User: A histidine sits midway along a beta strand of the target, an acyl-CoA thioester hydrolase from Streptomyces, and a 77-residue minibinder is modelled against it.

The target sequence is: MTRLPLFHSTVRPEWIDYNGHMSEAFYVLVFGHATDALMDETGLGSGYRESTGCSLYTVESHIRFLQDVPDTAHLAVRTRVLGAAVRKAHFAHEMYLVSDPASEPASAAAPVATTELLAVHVDQRAGRAAAFPDAVRRRFTELTEPAPVWAGRSIAAVA

The starting binder is: RKFDFGKDNEPYELDIRRYKDKDGKWVTDLKMYFDPENEEQEKYFKERFPEMAKILAEISGIEKFFLYPEDRSFFKQ

In silico complex, binder last:
């Protein structure tokens, strides 16, 4: 039983709007990087894409913006696999402020943003959905955990 | 705080959907949810939504996208 590592990111000056807070687009970027980290952990990283022409495409995301992120902040993103089917997977990310680039969120911390997303495994050359390799699907099954109470409002569970 | 508009601290939300159109090109729909009875929230989102969508298109390599505000009536209870 292994859990996904946290994804860490530090806010860059370019991400900060004129009010001194991270712009909404860059919350989405950080979540995208967390999804890239998930792909690396499940055998769907850049080497897989280069050798097979297949990739994981996020086709639906539902983002909640809960708290401002100031400049120079350090972020940690917790990723949860909520389910996987033959060609698609359901994930969630929770973004937290942390005190340094490698620390974990405090146990009572609330996320500054959340996302729930649906991704499809796509054969890019054929232009259509393709089945996950068996090893990848087993890995998703091993990682699957119950959905948080805030999930499932906009994205249907996958079986 | 820019996400706190003086009410029950209702978060604002963004849906992103990607699908292929009839010509086989990837399209991204962005739908921003706001409370239609909160004029300050509506103004804020309308002012920021086009720039946010432009930045998202740049960082995601999206060739085609649609923008629209969304009624948050399902939160109005």
């Amino acid at each position: 039983m292994t859990r996904l590592p946290l994804f860490h990111s530090t806010v860059r000056p370019e991400w900060i709007d004129y009010n001194g807070h991270m712009s909404e687009a860059f919350y989405v970027l950080v979540f995208g990087h967390a999804t890239d980290a998930l792909m690396d952990e499940t055998g769907l990283g850049s080497g897989y894409r280069e050798s097979t022409g297949c990739s994981l495409y996020t086709v639906e995301s539902h983002i909640r913006f809960l708290q401002d992120v100031p400049d120079t902040a350090h972020l940690a993103v917790r990723t949860r696999v909520l389910g996987a089917a033959v060609r698609k997977a359901h994930f969630a990310h929770e973004m937290y402020l942390v005190s340094d680039p490698a620390s974990e969120p405090a146990s009572a911390a609330a996320p500054v943003a959340t996302t729930e997303l649906l991704a499809v495994h796509v054969d890019q050359r054929a232009g259509r959905a393709a089945a996950f390799p068996d090893a990848v699907r087993r890995r998703f099954t091993e990682l699957t955990e119950p959905a948080p109470v805030w999930a499932g409002r906009s994205i249907a569970a996958v079986a | 705080r820019k996400f706190d508009f003086g009410k029950d601290n209702e978060p604002y939300e963004l849906d992103i959907r990607r699908y292929k159109d009839k010509d086989g090109k990837w399209v991204t729909d962005l739908k921003m949810y706001f409370d239609p009875e909160n004029e300050e929230q509506e103004k804020y989102f309308k002012e920021r939504f086009p720039e946010m969508a432009k930045i998202l298109a740049e960082i995601s390599g999206i060739e085609k996208f649609f923008l629209y505000p969304e009624d948050r009536s399902f939160f109005k209870q």

How do the two meet?

Expert: Every structure and outcome here comes from computation, with nothing measured in an assay. Binder residues Y12, L14, I16 and R18 form backbone hydrogen bonds with target F65, I63, S61 and V59, extending the target's sheet. That histidine, H62, meets binder E13 and D15. Alongside, a binder helix lies against the target helix running from E24 to L29.

User: Binder L56, in that helix, rests against target V28. What does L56S do?

Expert: It is expected to hurt. The binder no longer has a reliable predicted placement, so there are no new contacts to read. Serine is small and polar, and probably covers the valine poorly.

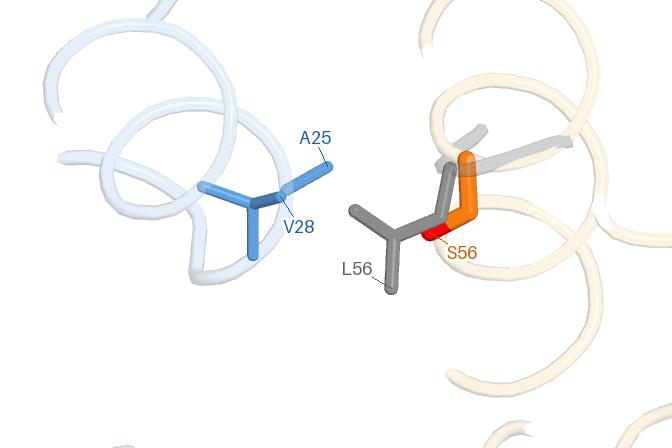
L56S is shown near target A25 and V28, with the old side chain gray, the new one orange and target residues blue. Dashes in these pictures mark polar contacts in a single prediction; only those that persist from model to model count as bonds in the text.

User: What about L56A/F75G? It changes the same leucine on target V28, plus a binder loop residue with no consistent target contact.

Expert: This pair is expected to hurt too, and leaves the docking uncertain. Alanine is nonpolar but may be too short to reach V28, while glycine could loosen the binder's tail. The two effects cannot be separated here.

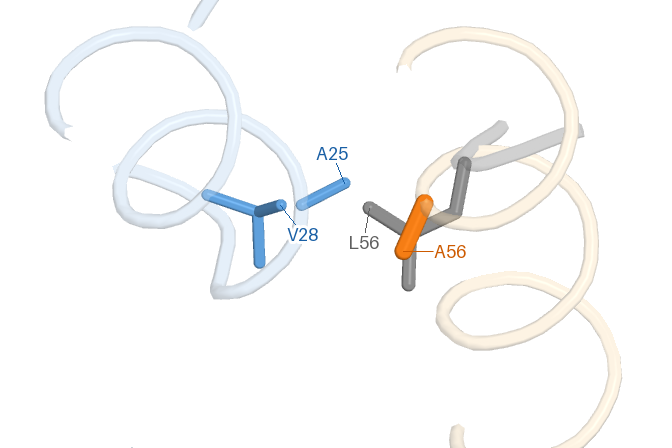
L56A is shown beside target A25 and V28.

User: Binder E13, on the pairing strand, hydrogen-bonds to target H62 and lies against both H62 and R64. How does E13L fare?

Expert: The swap is expected to hurt. No dependable arrangement of the complex emerges. Leucine's side chain cannot hydrogen-bond, which likely makes it a poor partner for the histidine and arginine.

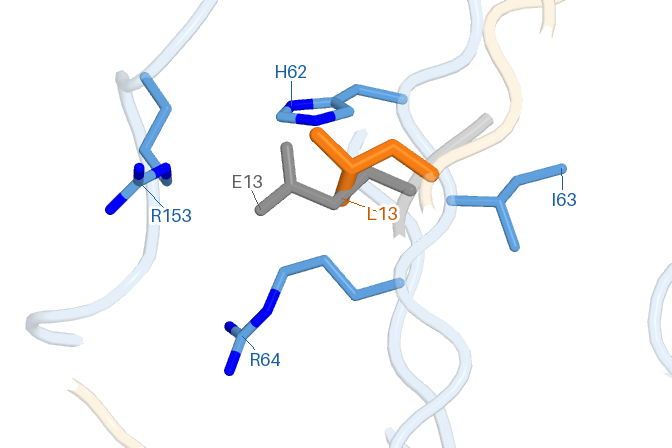
E13L is shown with target H62, I63, R64 and R153.

User: And E13D, at the same position beside target H62 and R64?

Expert: Aspartate is also expected to hurt, with the binder's position left unresolved. It keeps the negative charge but is one carbon shorter, which suggests that the polar group needs enough reach to meet its partners.

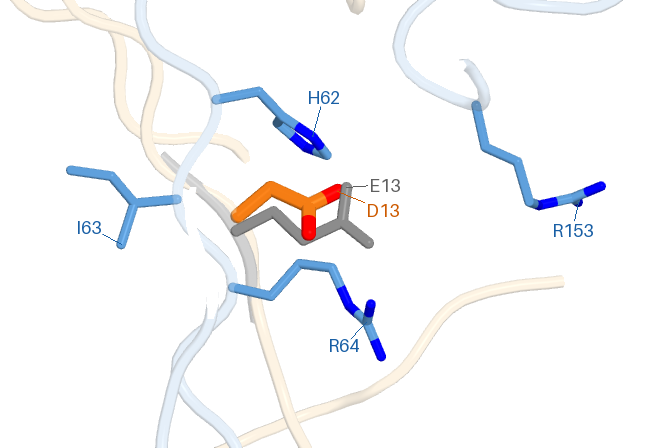
E13D is shown with target H62, I63, R64 and R153.

User: Binder K20, on the strand, only grazes target G127, while I55, in the helix, sits against target A25 and F26. What happens with K20H/I55W?

Expert: Together they are expected to hurt. The predicted complex is too uncertain to show contacts. Tryptophan may be too bulky where the helices meet, though the histidine swap could also contribute.

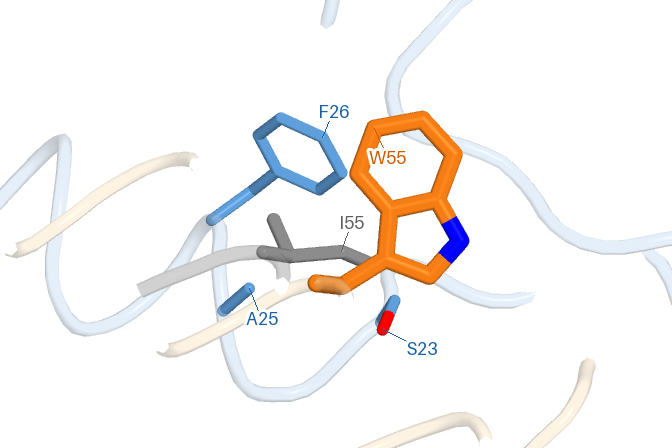
I55W is shown near target S23, A25 and F26.

User: E13D/I59A changes the glutamate by target H62 and R64, along with a binder helix residue touching target L29. What is predicted?

Expert: The combination is expected to hurt, and gives no trustworthy binding geometry. E13D is already unfavorable alone. Shortening I59 might uncover L29 as well, but this design does not establish a separate cost.

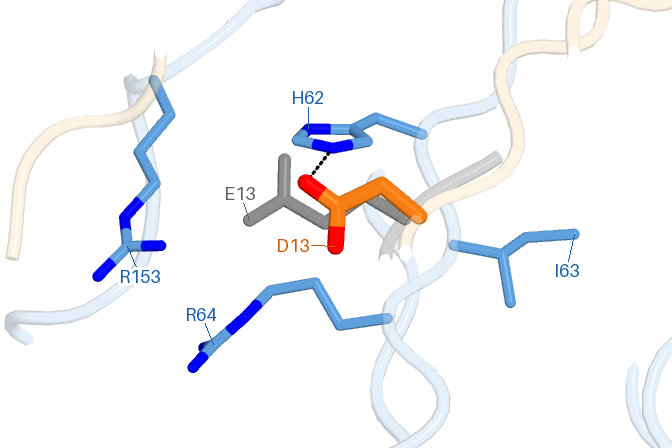
The E13D swap of this pair is shown with target H62, I63, R64 and R153.

User: Binder L14 pairs its backbone with target I63 and sets its side chain against I63 and F65. What does L14N do?

Expert: It is expected to hurt badly. The binder cannot be placed with any assurance. Asparagine is close to leucine in size, but it would put a polar amide against nonpolar side chains, probably giving up water without finding hydrogen-bond partners in return.

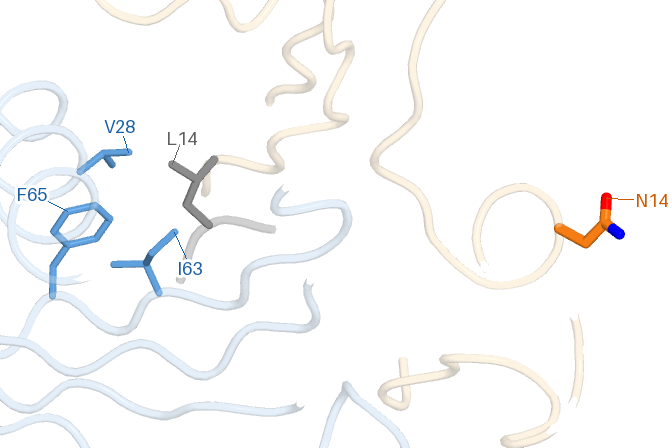
L14N is overlaid on the earlier design's pose, with target V28, I63 and F65.

User: How about L56Q, at the binder helix position facing target V28?

Expert: Glutamine is expected to hurt, and the docking is again unclear. It is longer than serine or alanine, so length alone seems insufficient. The position probably needs both bulk and a nonpolar surface.

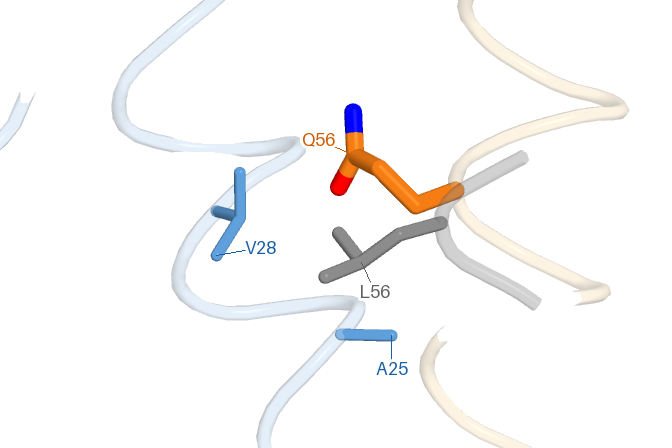
L56Q is shown beside target A25 and V28.

User: Binder D15, on the strand, touches and hydrogen-bonds to target H62, and binder I59 contacts target L29. What comes of D15N/I59W?

Expert: These swaps are expected to hurt. There is no settled complex to inspect. Removing the charge could weaken the interaction with H62, or tryptophan could crowd L29, and neither can be singled out.

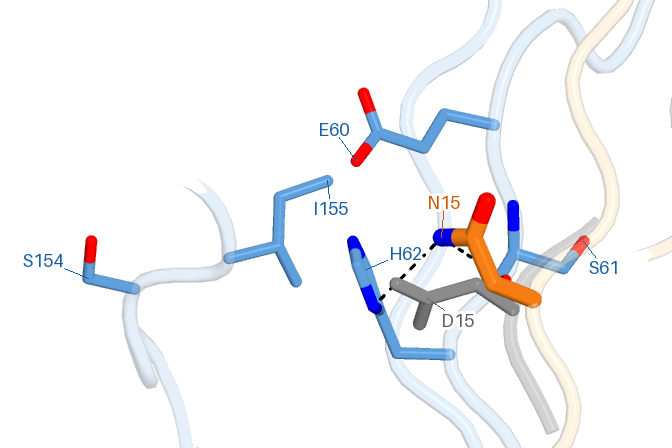
D15N is shown with target E60, S61, H62, S154 and I155.

User: Binder Y12, in the loop before the strand, hydrogen-bonds to target E24, leans on E24 and F65, and pairs with the F65 backbone. What about Y12E?

Expert: That swap is expected to hurt, leaving no credible placement for the binder. Glutamate would bring a negative charge near target E24 and offer little nonpolar surface to F65, and either could be responsible.

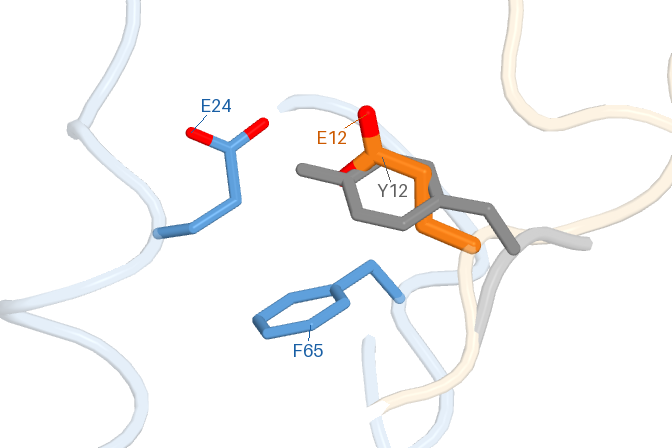
Y12E is shown with target E24 and F65.

User: What does L14S do to the strand residue that sits on target I63 and F65?

Expert: Serine is expected to hurt, so the starting binder remains the best design so far. How this variant docks is uncertain. Like asparagine, serine could still make the backbone bonds, which implies that the pairing needs support from a hydrophobic side chain.

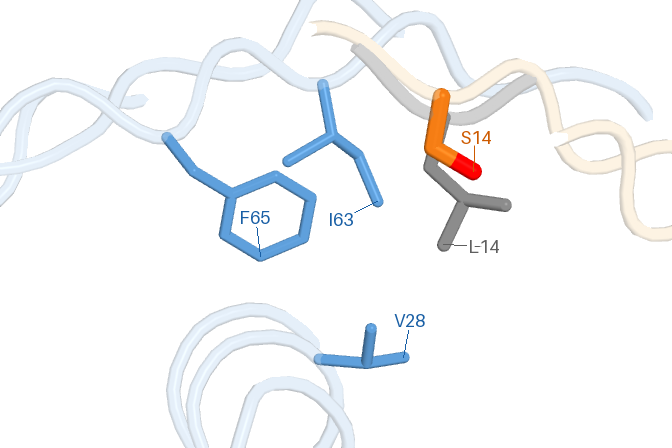
L14S is shown with target V28, I63 and F65.

User: And Y12L, replacing the tyrosine that touches target E24 and F65?

Expert: Leucine is expected to help, and this becomes the best design so far. L12 keeps the backbone bond and the packing with F65 but no longer touches E24. The hydrogen bond from binder D15 to target H62 also drops out. These losses do not explain a gain, but the contrast with glutamate suggests that a nonpolar fit against F65 matters more here than a bond to E24.

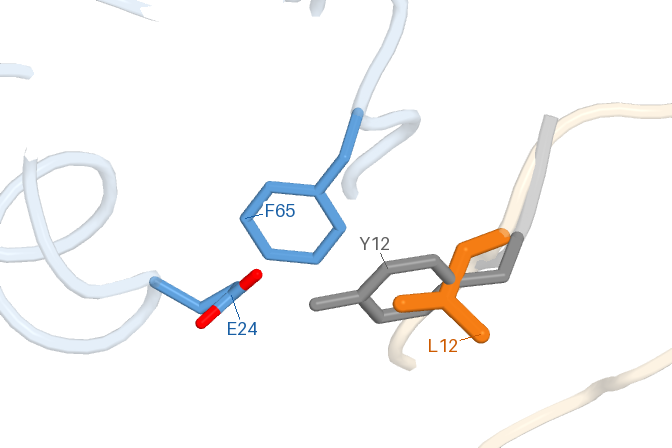
Y12L is shown with target E24 and F65.

User: With Y12L carried forward, binder R18 lies against target Y57 and pairs with the backbone of target V59. How does R18Y compare?

Expert: It is expected to hurt. The tyrosine keeps the backbone bond but contacts target T58 and V59 instead of Y57. Elsewhere, binder K2 gains contacts with target H21, M22 and D68, and binder I59 loses one with target A25. Arginine's long, charged side chain may suit the Y57 ring in a way the new contacts do not replace.

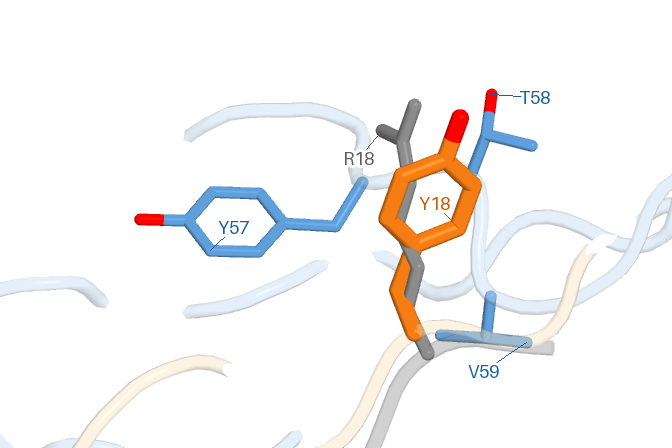
R18Y is shown with target Y57, T58 and V59.

User: Binder M52, in the helix, nestles against target E24 and A25. What does M52I change?

Expert: It is expected to make little difference, and methionine stays. Isoleucine touches the same residues, although binder I59 again loses target A25. Either nonpolar side chain seems able to cover this spot.

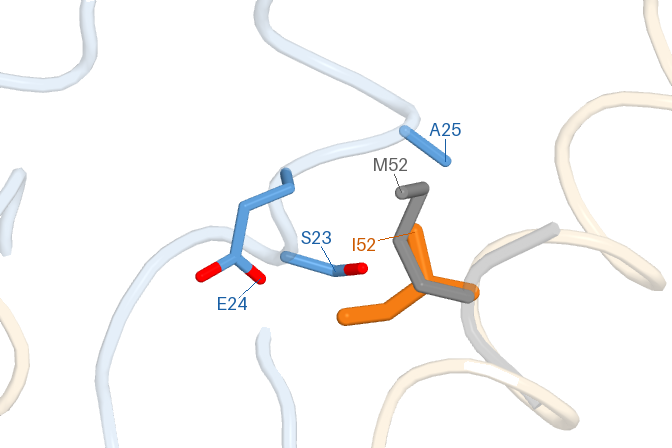
M52I is shown with target S23, E24 and A25.

User: Neither binder F5, in a loop, nor S60, in the helix, touches the target consistently. What about F5K/S60F?

Expert: The pair is expected to help, and both swaps join Y12L in the best design so far. F60 now lies against target V28 and L29, K5 makes no lasting contact, and binder I59 loses target A25. The phenylalanine plausibly extends the hydrophobic contact between the helices, but neither swap appears alone, so the gain belongs to the pair.

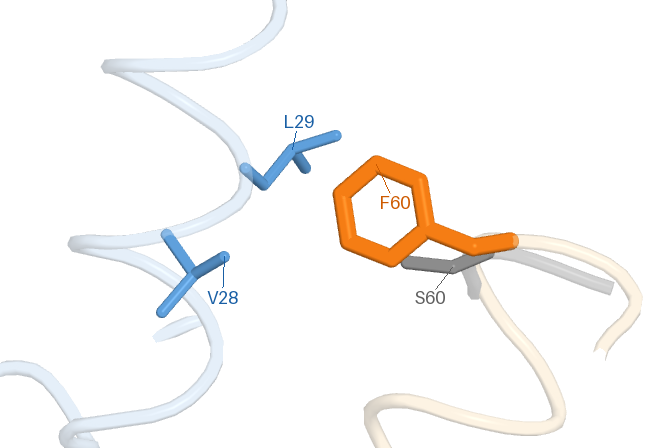
S60F is shown with target V28 and L29.

User: In that design's helix, Y44 touches and hydrogen-bonds to target E24, and L56 contacts target A25 and V28. How does Y44F/L56A fare?

Expert: It is expected to hurt a great deal, and neither swap is kept. F44 still touches E24 but lacks the hydroxyl for the hydrogen bond, while A56 loses V28 and only brushes A25. Binder I16 also loses its packing against target I63, though binder E10 gains a salt bridge to target R153. The lost bond and the thinner packing may both contribute, in unknown shares.

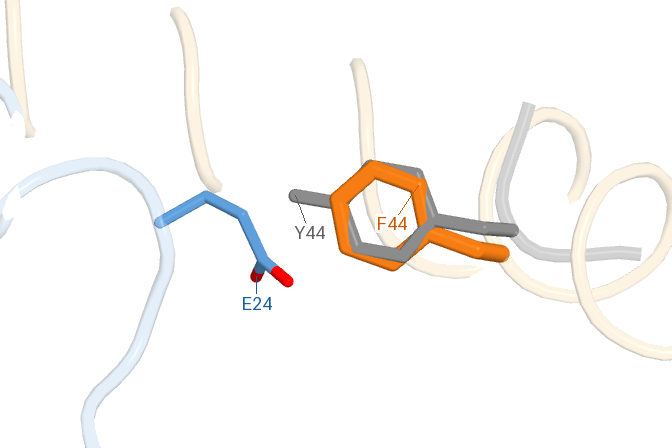
Y44F is shown with target E24.

User: In the best design so far, binder E13 touches just target R64. What does E13Q do?

Expert: Glutamine is expected to help, and it is carried forward. Q13 stays against R64, and also touches and hydrogen-bonds to target H62. It has glutamate's length, with a neutral amide that can donate or accept hydrogen bonds. Taken with leucine and aspartate in the starting binder, this suggests that reach and hydrogen bonding count for more here than negative charge.

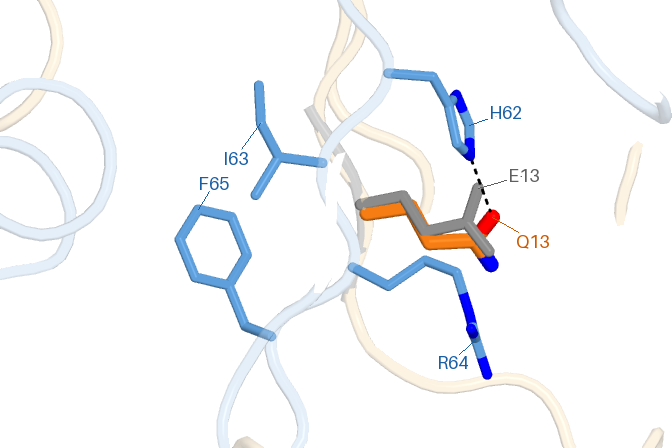
E13Q is shown with target H62, I63, R64 and F65.

User: Which design is best overall?

Expert: It is F5K/Y12L/E13Q/S60F, which is predicted to be far better than the start and has a confidently modelled interface.

Its sequence is: RKFDKGKDNEPLQLDIRRYKDKDGKWVTDLKMYFDPENEEQEKYFKERFPEMAKILAEIFGIEKFFLYPEDRSFFKQ

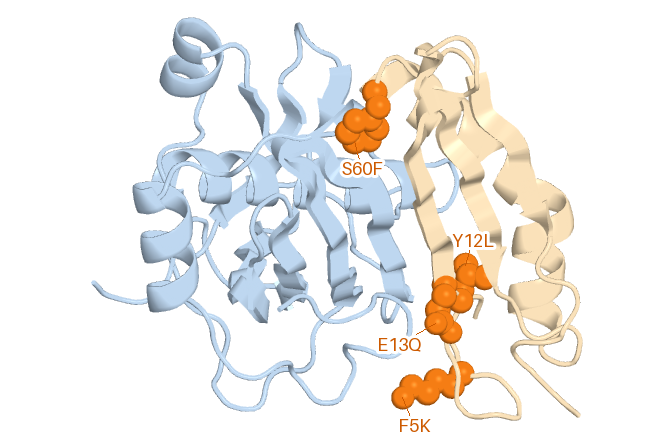
The whole final complex is shown with the target pale blue, the binder pale orange and the side chains that differ from the start as orange spheres.

User: What does this target want from a binder?

Expert: The predictions favor a strand that pairs with target V59 to F65 through the backbone of binder positions 12, 14, 16 and 18. Leucines at 12 and 14 cover target F65 and I63, joined by the unvaried I16, and arginine at 18 meets target Y57. On the strand's other face, they favor a long polar side chain at 13, with glutamine the best of those tried, while D15 also bonds to target H62 in the final model.

Along the binder helix, they favor nonpolar side chains at 52, 55, 56, 59 and 60 over target A25, F26, V28 and L29. Leucine is preferred at 56, and methionine or isoleucine serves at 52. Support for phenylalanine at 60, isoleucines at 55 and 59, and the bond from binder Y44 to target E24 comes only from paired swaps.

The predictions argue against polar residues at binder position 14, small or polar ones at 56, glutamate at 12, leucine or aspartate at 13, and tyrosine at 18. Less certainly, they also disfavor tryptophan at 55 or 59.